# Redesigning a nanobody against a bacterial sugar epimerase

The target is a bacterial protein of the dTDP-4-dehydrorhamnose 3,5-epimerase family. The binder is a 126-residue nanobody (VHH).

Target sequence: MQVQKTSIPGCYQLIPLHFTDNRGSFIKTFHQQEFAQNGLETNFVESYYSISNQRVLRGLHFQVPPWDNIKLIYCLQGKVMDVVVDLRTGSPTYGKYEIFQLDSEKPGIIYIPSGVAHGFYVETGTAIMVYMSTRVHSPQHDAGIHWKSLTIPWSDPNPIISKRDQQLPLFDHISSPFRFSDTIDHN

Starting binder: EVQLVESGGGLVQAGDSLRLSCTASGRTEYIGITAWFRQAPGKEREFVSVIKHLVKTTDYADSVRGRFSISADSAKNTVYLQMNSLKPEDTAVYYCAVTTAVNIESVESPSYYEHWGQGTQVTVSS

The two are predicted to dock like this:
């Protein structure tokens, strides 16, 4: 497994080993020992996936302390524009975003630390996005920022968005509960 | 673990103003919502006002709307209740309470609040 830093401290792009033979492919997305050896969290307690039609946008979501979580995210089917936003006050990248192109034909995993919001836009076909999380879902601690925050360059000016996500506050209208720690990126 | 201390109560005449303070200590980064409740003698604890810290919104019970104002000073971990045009009916012990939640269906229910202060007495004479 290859671990690549992003511009956002503690947010990584993971390139899993991809084995191909005459039967197809094998991709290992989580391995406890490999994660531990790279200083990554290993206590994932919940996994789920979403199925989203073309032009659907979901996000930008996070859970607040003490239900804040670390997430693994990968695209099992389709192609998405994936976005993360650093909400950690005191971070060198507070209020900055990074964009990933996640494609089911190119294995890649995003490791998203606590205090970083996440969303995606489905570019082609039906997308299946798989999640692993270090916390179970807590509806009372589930929150987000509006997709139009921070002038994020989404490729569609009129995506398909849930009522809940349409009602999320802009980034400039929230008071973030997250604090950045200099020790979060030990590598 | 969060600890709350109310202050600013006292005896005043009808029409006067008071400002209550609720100062939090401990894991204050966990506070999602702060509310004021009050309890008059022989009555149940009733909702007064709420501030939702993440989204910076406020709300009030109808009996105090337009007279009371809630605000926060995050640098001091303190929430204020400014009480203007006080009436004898406002006489009560005032409590601040907090929850870690940011989404609750009823801000008026005491059962959603996990930590409570000891209360401060407000007495309004005619």
């Amino acid at each position: 497994m290859q671990v690549q830093k992003t511009s956002i401290p503690g947010c990584y792009q993971l390139i899993p080993l991809h084995f191909t033979d005459n039967r197809g492919s094998f991709i290992k997305t989580f391995h406890q020992q490999e994660f531990a050896q790279n200083g990554l969290e290993t206590n994932f307690v919940e996994s789920y996936y979403s199925i989203s039609n073309q032009r659907v946008l979901r996000g930008l979501h996070f859970q607040v302390p003490p239900w804040d979580n670390i997430k693994l995210i990968y695209c099992l089917q389709g192609k998405v524009m994936d976005v993360v936003v650093d909400l950690r006050t005191g971070s060198p990248t507070y209020g900055k975003y990074e964009i990933f192109q996640l494609d089911s034909e190119k294995p890649g995993i995003i490791y998203i630390p606590s205090g970083v919001a996440h969303g995606f836009y489905v570019e082609t076909g039906t997308a299946i996005m798989v999640y692993m999380s270090t916390r179970v879902h807590s509806p009372q601690h589930d929150a987000g920022i509006h997709w139009k925050s921070l002038t994020i360059p989404w490729s569609d000016p009129n995506p398909i968005i849930s009522k809940r996500d349409q009602q999320l506050p802009l980034f400039d209208h929230i008071s973030s509960p997250f604090r950045f720690s200099d020790t979060i990126d030990h590598n | 673990e969060v600890q709350l201390v109310e202050s600013g109560g006292g005896l005043v005449q009808a029409g006067d103003s008071l400002r209550l303070s609720c100062t939090a200590s401990g894991r204050t980064e966990y506070i999602g919502i702060t509310a004021w409740f009050r309890q008059a003698p022989g009555k149940e604890r009733e909702f007064v006002s709420v501030i939702k810290h993440l989204v910076k919104t406020t709300d009030y019970a109808d009996s105090v709307r337009g007279r009371f104002s809630i605000s926060a000073d995050s640098a001091k971990n303190t929430v204020y209740l400014q009480m203007n045009s006080l009436k004898p009916e406002d006489t009560a012990v005032y409590y601040c309470a907090v929850t870690t939640a940011v989404n609750i269906e009823s801000v008026e229910s005491p059962s959603y609040y996990e930590h409570w202060g000891q209360g401060t007495q407000v007495t309004v004479s005619s």

The site lies mostly in target loops: a nonpolar patch at V64, P65 and P66, a segment from P139 that enters a strand at D142, and a stretch around I174 and S175. Numbering runs sequentially along each chain, without an antibody scheme.

Every structure and binding outcome here is computed, not measured. Each variant is compared with the working design, the best so far. Changes always refer to binder residues.

## Y30→D + I104→V

Y30 in CDR1 rests against target P65 and P66, while I104 in CDR3 only grazes target Q140. Would this variant be predicted to lose grip?

Result: Yes, its predicted grip loosens sharply, and no reliable pose emerges. Aromatic rings sit well on prolines, so a short, charged aspartate probably suits this patch poorly, though I104→V may contribute.

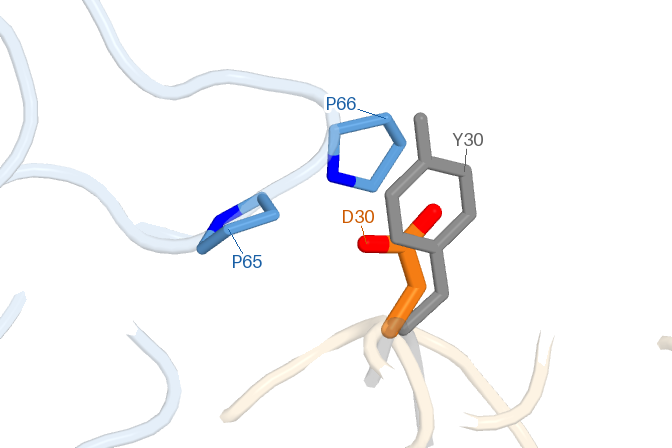
Y30→D, overlaid on the earlier pose near P65 and P66, with the old side chain gray, the new one orange and target residues blue. Only one of the repeated predictions is pictured each time, with dashes for its possible hydrogen bonds; the text follows the consensus of the predictions, so the two can differ.

## T100→I + V102→I

In CDR3, T100 touches target P66 and hydrogen-bonds to H141. V102 nestles against target V64 and H141 and makes a backbone hydrogen bond with Q140. Is this pair harmful or helpful to the modelled complex?

Result: Very harmful, with no dependable pose. Isoleucine lacks threonine's hydrogen-bonding hydroxyl, and the added bulk may crowd either position.

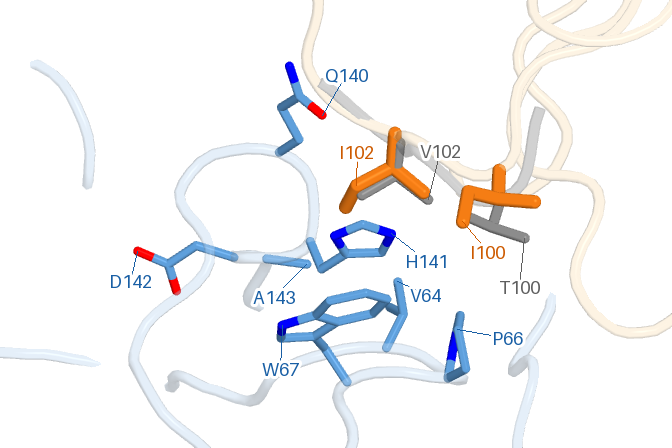
T100→I and V102→I beside target V64, P66, Q140 and H141.

## L54→N + T100→H

L54 in CDR2 lies against target I174 and pairs its backbone with S175. T100 bonds to target H141. Is this variant a weaker or stronger predicted partner?

Result: Much weaker, it appears, and its placement is uncertain. Asparagine gives up a nonpolar contact, while histidine may be too large to bond as threonine does.

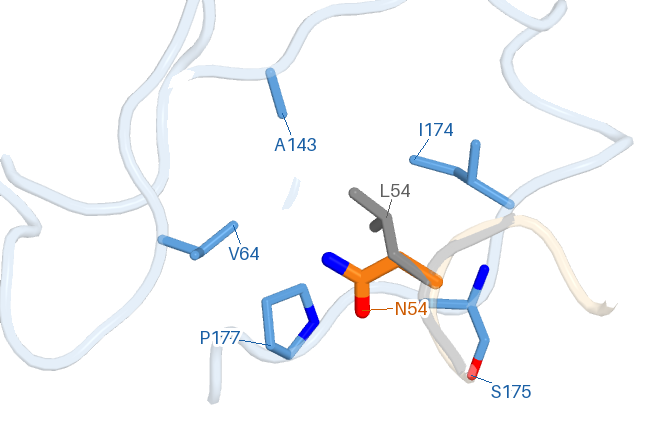
L54→N, overlaid on the earlier pose near target I174 and S175.

## L54→Q + T100→L

These changes again replace the leucine on target I174 and the threonine bonded to H141. Do they make the binder stick better in the model?

Result: No, predicted binding is far worse, without a trustworthy pose. Glutamine is near leucine's size but polar, and leucine at 100 has no hydroxyl. Either mismatch could be responsible.

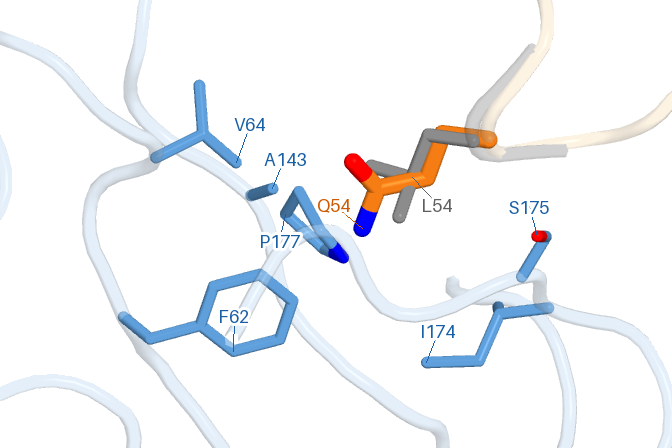
L54→Q, overlaid on the earlier pose near target V64, I174 and S175.

## Y30→L + V102→K

Y30 covers the target's P65 and P66, and V102 sits against its V64 and H141. Is it true that this variant is predicted to bind more poorly than the working design?

Result: Yes, far more poorly, and no pose is convincing. Leucine lacks tyrosine's flat face, and lysine may push a long, charged chain into a space suited to valine.

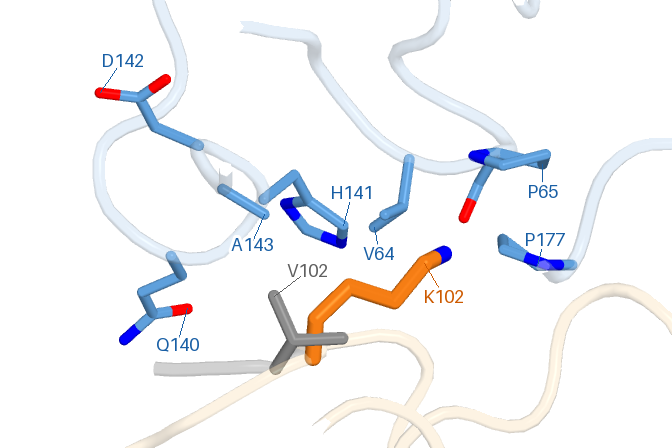
V102→K, overlaid on the earlier pose near target V64, Q140 and H141.

## L54→D + N103→Q

L54 contacts target I174. N103 in CDR3 hydrogen-bonds to the target backbone at P139 and D142, rests on Q140 and pairs backbones with it. Is this pair deleterious to predicted binding?

Result: Yes, severely, leaving no reliable pose. Aspartate puts a charge beside a nonpolar residue, and glutamine's extra carbon may carry the amide past its partners.

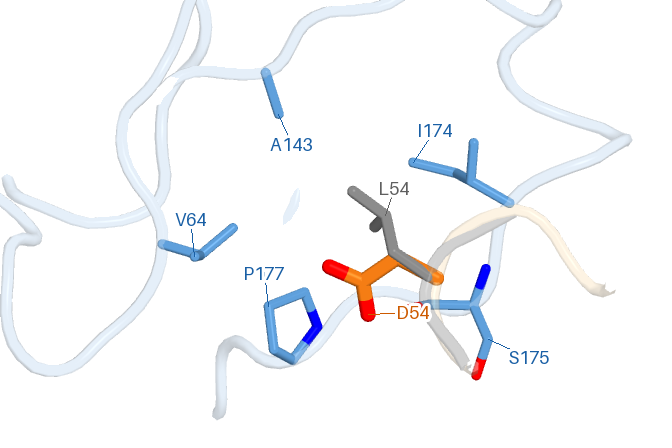
L54→D, overlaid on the earlier pose near target I174 and S175.

## K56→R + T100→S

K56 in CDR2 lies along target I174 and S175, and T100 meets target P66 and H141. Would this variant be expected to lose grip?

Result: No, its predicted grip stays about the same. R56 touches S175 and hydrogen-bonds to the I174 backbone. S100 keeps both the P66 contact and the H141 bond, suggesting that threonine's methyl is dispensable. The starting binder remains the working design.

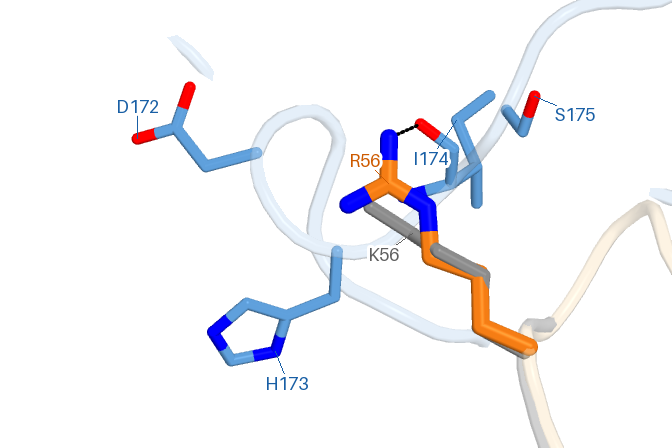
K56→R beside target D172, H173, I174 and S175.

## G32→Q + K56→R

G32 in CDR1 makes no lasting target contact, while K56 leans on target I174 and S175. Is this pair harmful or helpful to the modelled complex?

Result: Helpful, and this becomes the working design. Q32 reaches target V64, while R56 touches S175 and hydrogen-bonds to the D172 backbone. Glutamine plausibly fills empty space, and arginine is well suited to bonding backbone carbonyls. Neither change is tested alone, so the credit is shared.

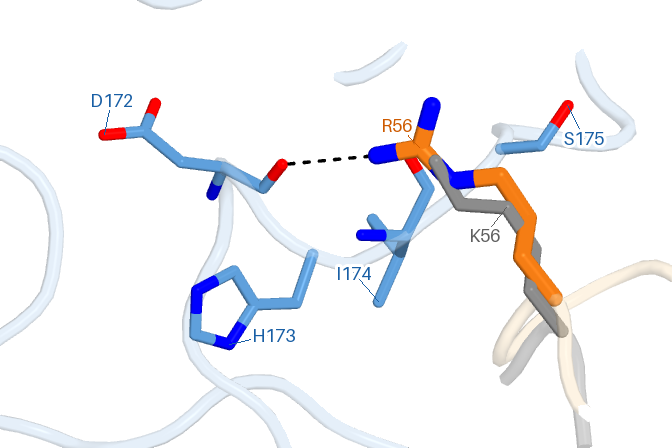
K56→R with target residues D172 through S175.

## Q32→I + R56→F

Q32 now rests on target V64, and R56 bonds to the target's D172 backbone and touches S175. Is this variant a weaker or stronger predicted partner?

Result: Far weaker, it appears, with no settled pose. Phenylalanine cannot supply arginine's hydrogen bond, and branched isoleucine may fit less well than flexible glutamine.

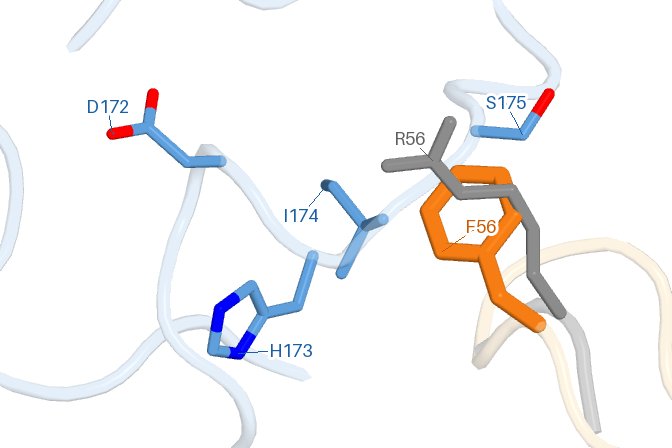
R56→F, overlaid on the earlier pose near target D172, I174 and S175.

## Q32→L + T100→V

Q32 touches target V64, and T100 touches P66 and bonds to H141. Do these changes make the binder stick better in the model?

Result: No, predicted binding is much worse, and the pose is unreliable. Valine has nearly threonine's shape without the hydroxyl, which points to the H141 bond, although Q32→L could also be costly.

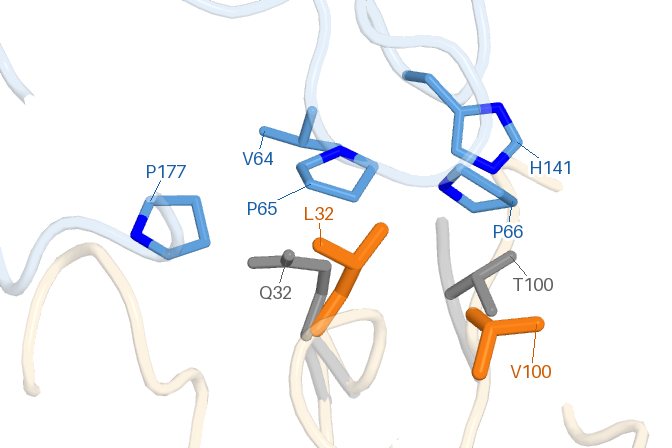
Q32→L and T100→V, overlaid on the earlier pose near target V64, P66 and H141.

## Y30→I + N103→L

Y30 lies on the target's proline pair, and N103 bonds to the target backbone at P139 and D142. Is it true that this variant is predicted to bind more poorly?

Result: Yes, by a wide margin, with no credible pose. Isoleucine offers the prolines no ring, and leucine's side chain cannot hydrogen-bond. Both losses may count.

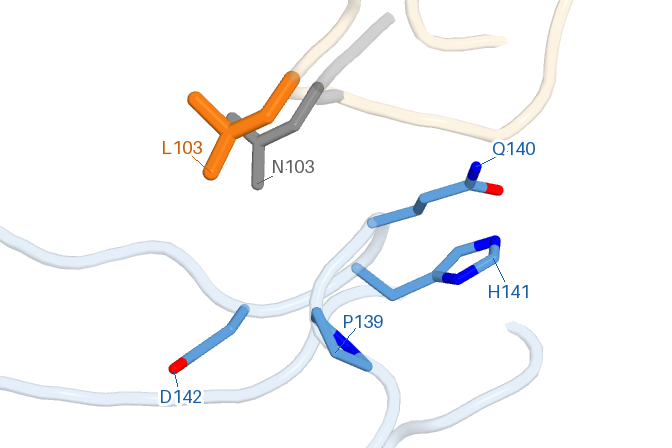
N103→L beside target P139, Q140, H141 and D142.

## V102→F + N103→Y

V102 and N103 both pair backbones with target Q140, with their side chains meeting V64 and the P139–D142 segment. Is this pair deleterious to predicted binding?

Result: Yes, strongly, and the binder cannot be placed with confidence. Adjacent aromatic rings are probably too bulky to let CDR3 lie against the target backbone.

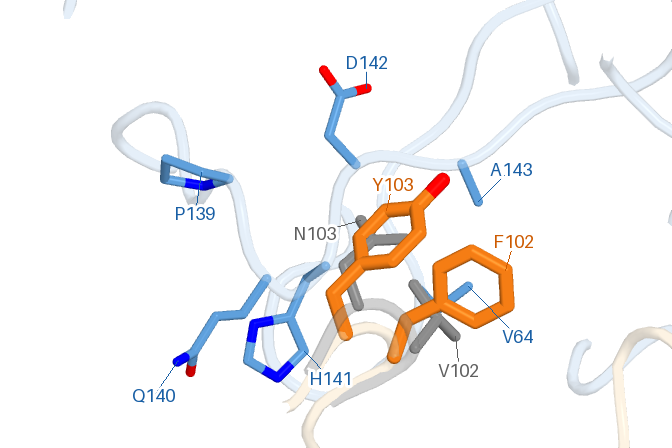
V102→F and N103→Y near target V64 and residues P139 through A143.

## E29→D + Y112→E

E29 in CDR1 brushes target P65 and P177, while Y112 in CDR3 has no consistent target contact. Would this variant be predicted to lose grip?

Result: No, its predicted grip tightens, and both changes join the working design. D29 only skims P177, and E112 makes no steady contact. Elsewhere, R56 gains a contact with target I174 and a hydrogen bond to S175. The changed residues' own contacts do not explain the gain, which may be indirect.

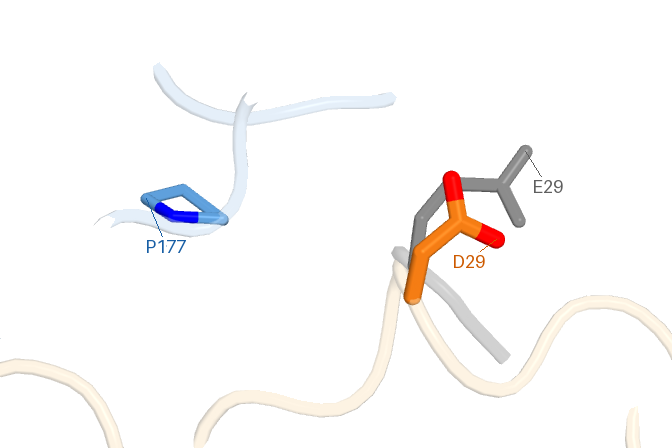
E29→D beside target P177.

## H53→L + T100→S

H53 in CDR2 only grazes target S175, and T100 meets target P66 and H141. Is this pair harmful or helpful to the modelled complex?

Result: Helpful, and both changes are carried forward. L53 still just grazes S175, while S100 keeps the H141 bond but no longer rests on P66. Binder Q32 gains target P177, and binder V55 loses a contact with target P169. The binder may settle slightly differently, but neither change can be credited alone.

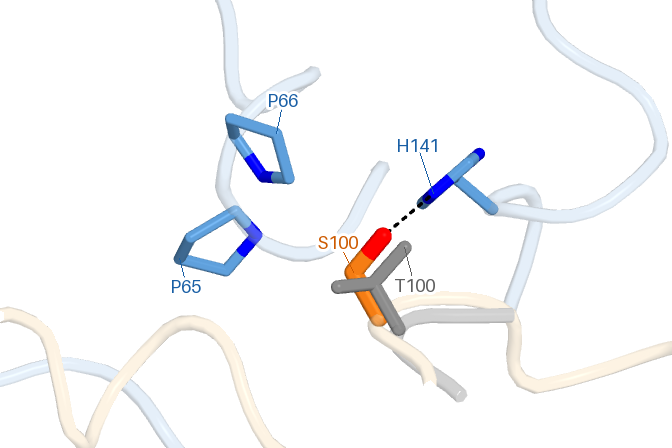
T100→S beside target P65, P66 and H141.

## Q32→D + V102→G

Q32 spans target V64 and P177, and V102 sits against target V64 and H141. Is this variant a weaker or stronger predicted partner?

Result: Much weaker, it appears, with no dependable pose. Aspartate brings charge to a nonpolar patch, while glycine removes valine's contacts and may make CDR3 floppier.

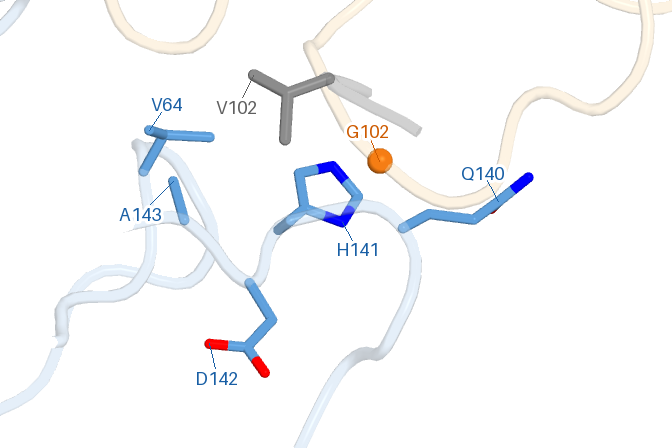
V102→G, overlaid on the earlier pose near target V64, Q140 and H141.

## Q32→I + E112→L

Q32 contacts target V64 and P177, and E112 now brushes target Q140. Do these changes make the binder stick better in the model?

Result: No, predicted binding is far worse, and the pose is uncertain. Isoleucine at 32 has now fared badly alongside different changes, hinting that nonpolar character alone is not enough there. E112→L may also contribute.

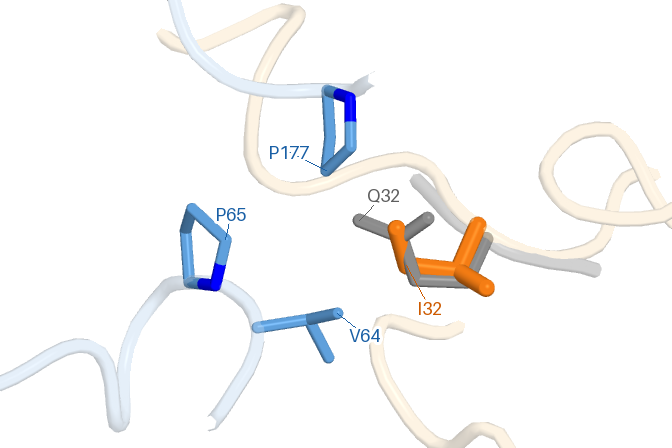
Q32→I beside target V64, P65 and P177.

## S100→G + N103→L

S100 hydrogen-bonds to target H141, and N103 to the target backbone at P139, Q140 and D142. Is it true that this variant is predicted to bind more poorly?

Result: Yes, far more poorly. G100 merely brushes V64, P65 and H141. L103 keeps only the backbone pairing with Q140, and binder Q32 loses target P177. The backbone bond survives, so the missing side-chain hydrogen bonds are the likely cost.

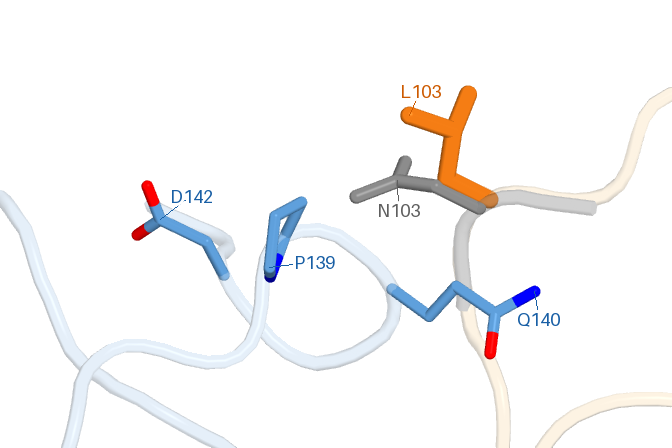
N103→L beside target P139, Q140 and D142.

## The final design

The best design is the H53→L + T100→S variant, which differs from the start by E29→D + G32→Q + H53→L + K56→R + T100→S + Y112→E. Its predicted binding is far better than the starting binder's, and its interface is modelled with confidence.

Final binder: EVQLVESGGGLVQAGDSLRLSCTASGRTDYIQITAWFRQAPGKEREFVSVIKLLVRTTDYADSVRGRFSISADSAKNTVYLQMNSLKPEDTAVYYCAVTSAVNIESVESPSEYEHWGQGTQVTVSS

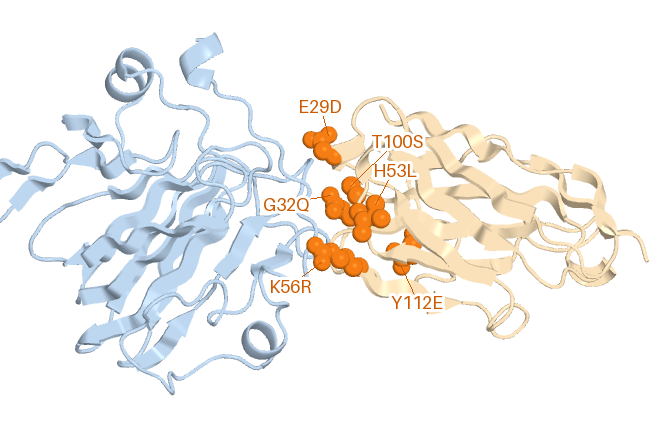
The whole final complex, with the target pale blue, the binder pale orange and side chains that differ from the start as orange spheres.

## What this target wants from a binder

Changes always come in pairs here, so preferences at single positions are inferences.

In CDR3, the predictions favor a small hydroxyl side chain at 100, serine or threonine, bonding to target H141. A101 rests on target Q140. Compact, nonpolar V102 fits against target V64 and H141, and N103's short amide bonds to the target backbone at P139 and D142. Both 102 and 103 also pair backbones with Q140.

In CDR1, they favor aromatic Y30 on target P65 and P66, and flexible, uncharged Q32 across V64 and P177. In CDR2, they favor nonpolar L54 on target I174, its backbone paired with S175, and R56 hydrogen-bonding along D172, I174 and S175. Positions 29, 53 and 112 barely meet the target, yet accept changes in variants with better predicted binding.

The predictions argue against removing the hydroxyl at 100, resizing 102 or 103, losing the ring at 30, or placing polar residues at 54. They also disfavor isoleucine, leucine or aspartate at 32 and phenylalanine at 56.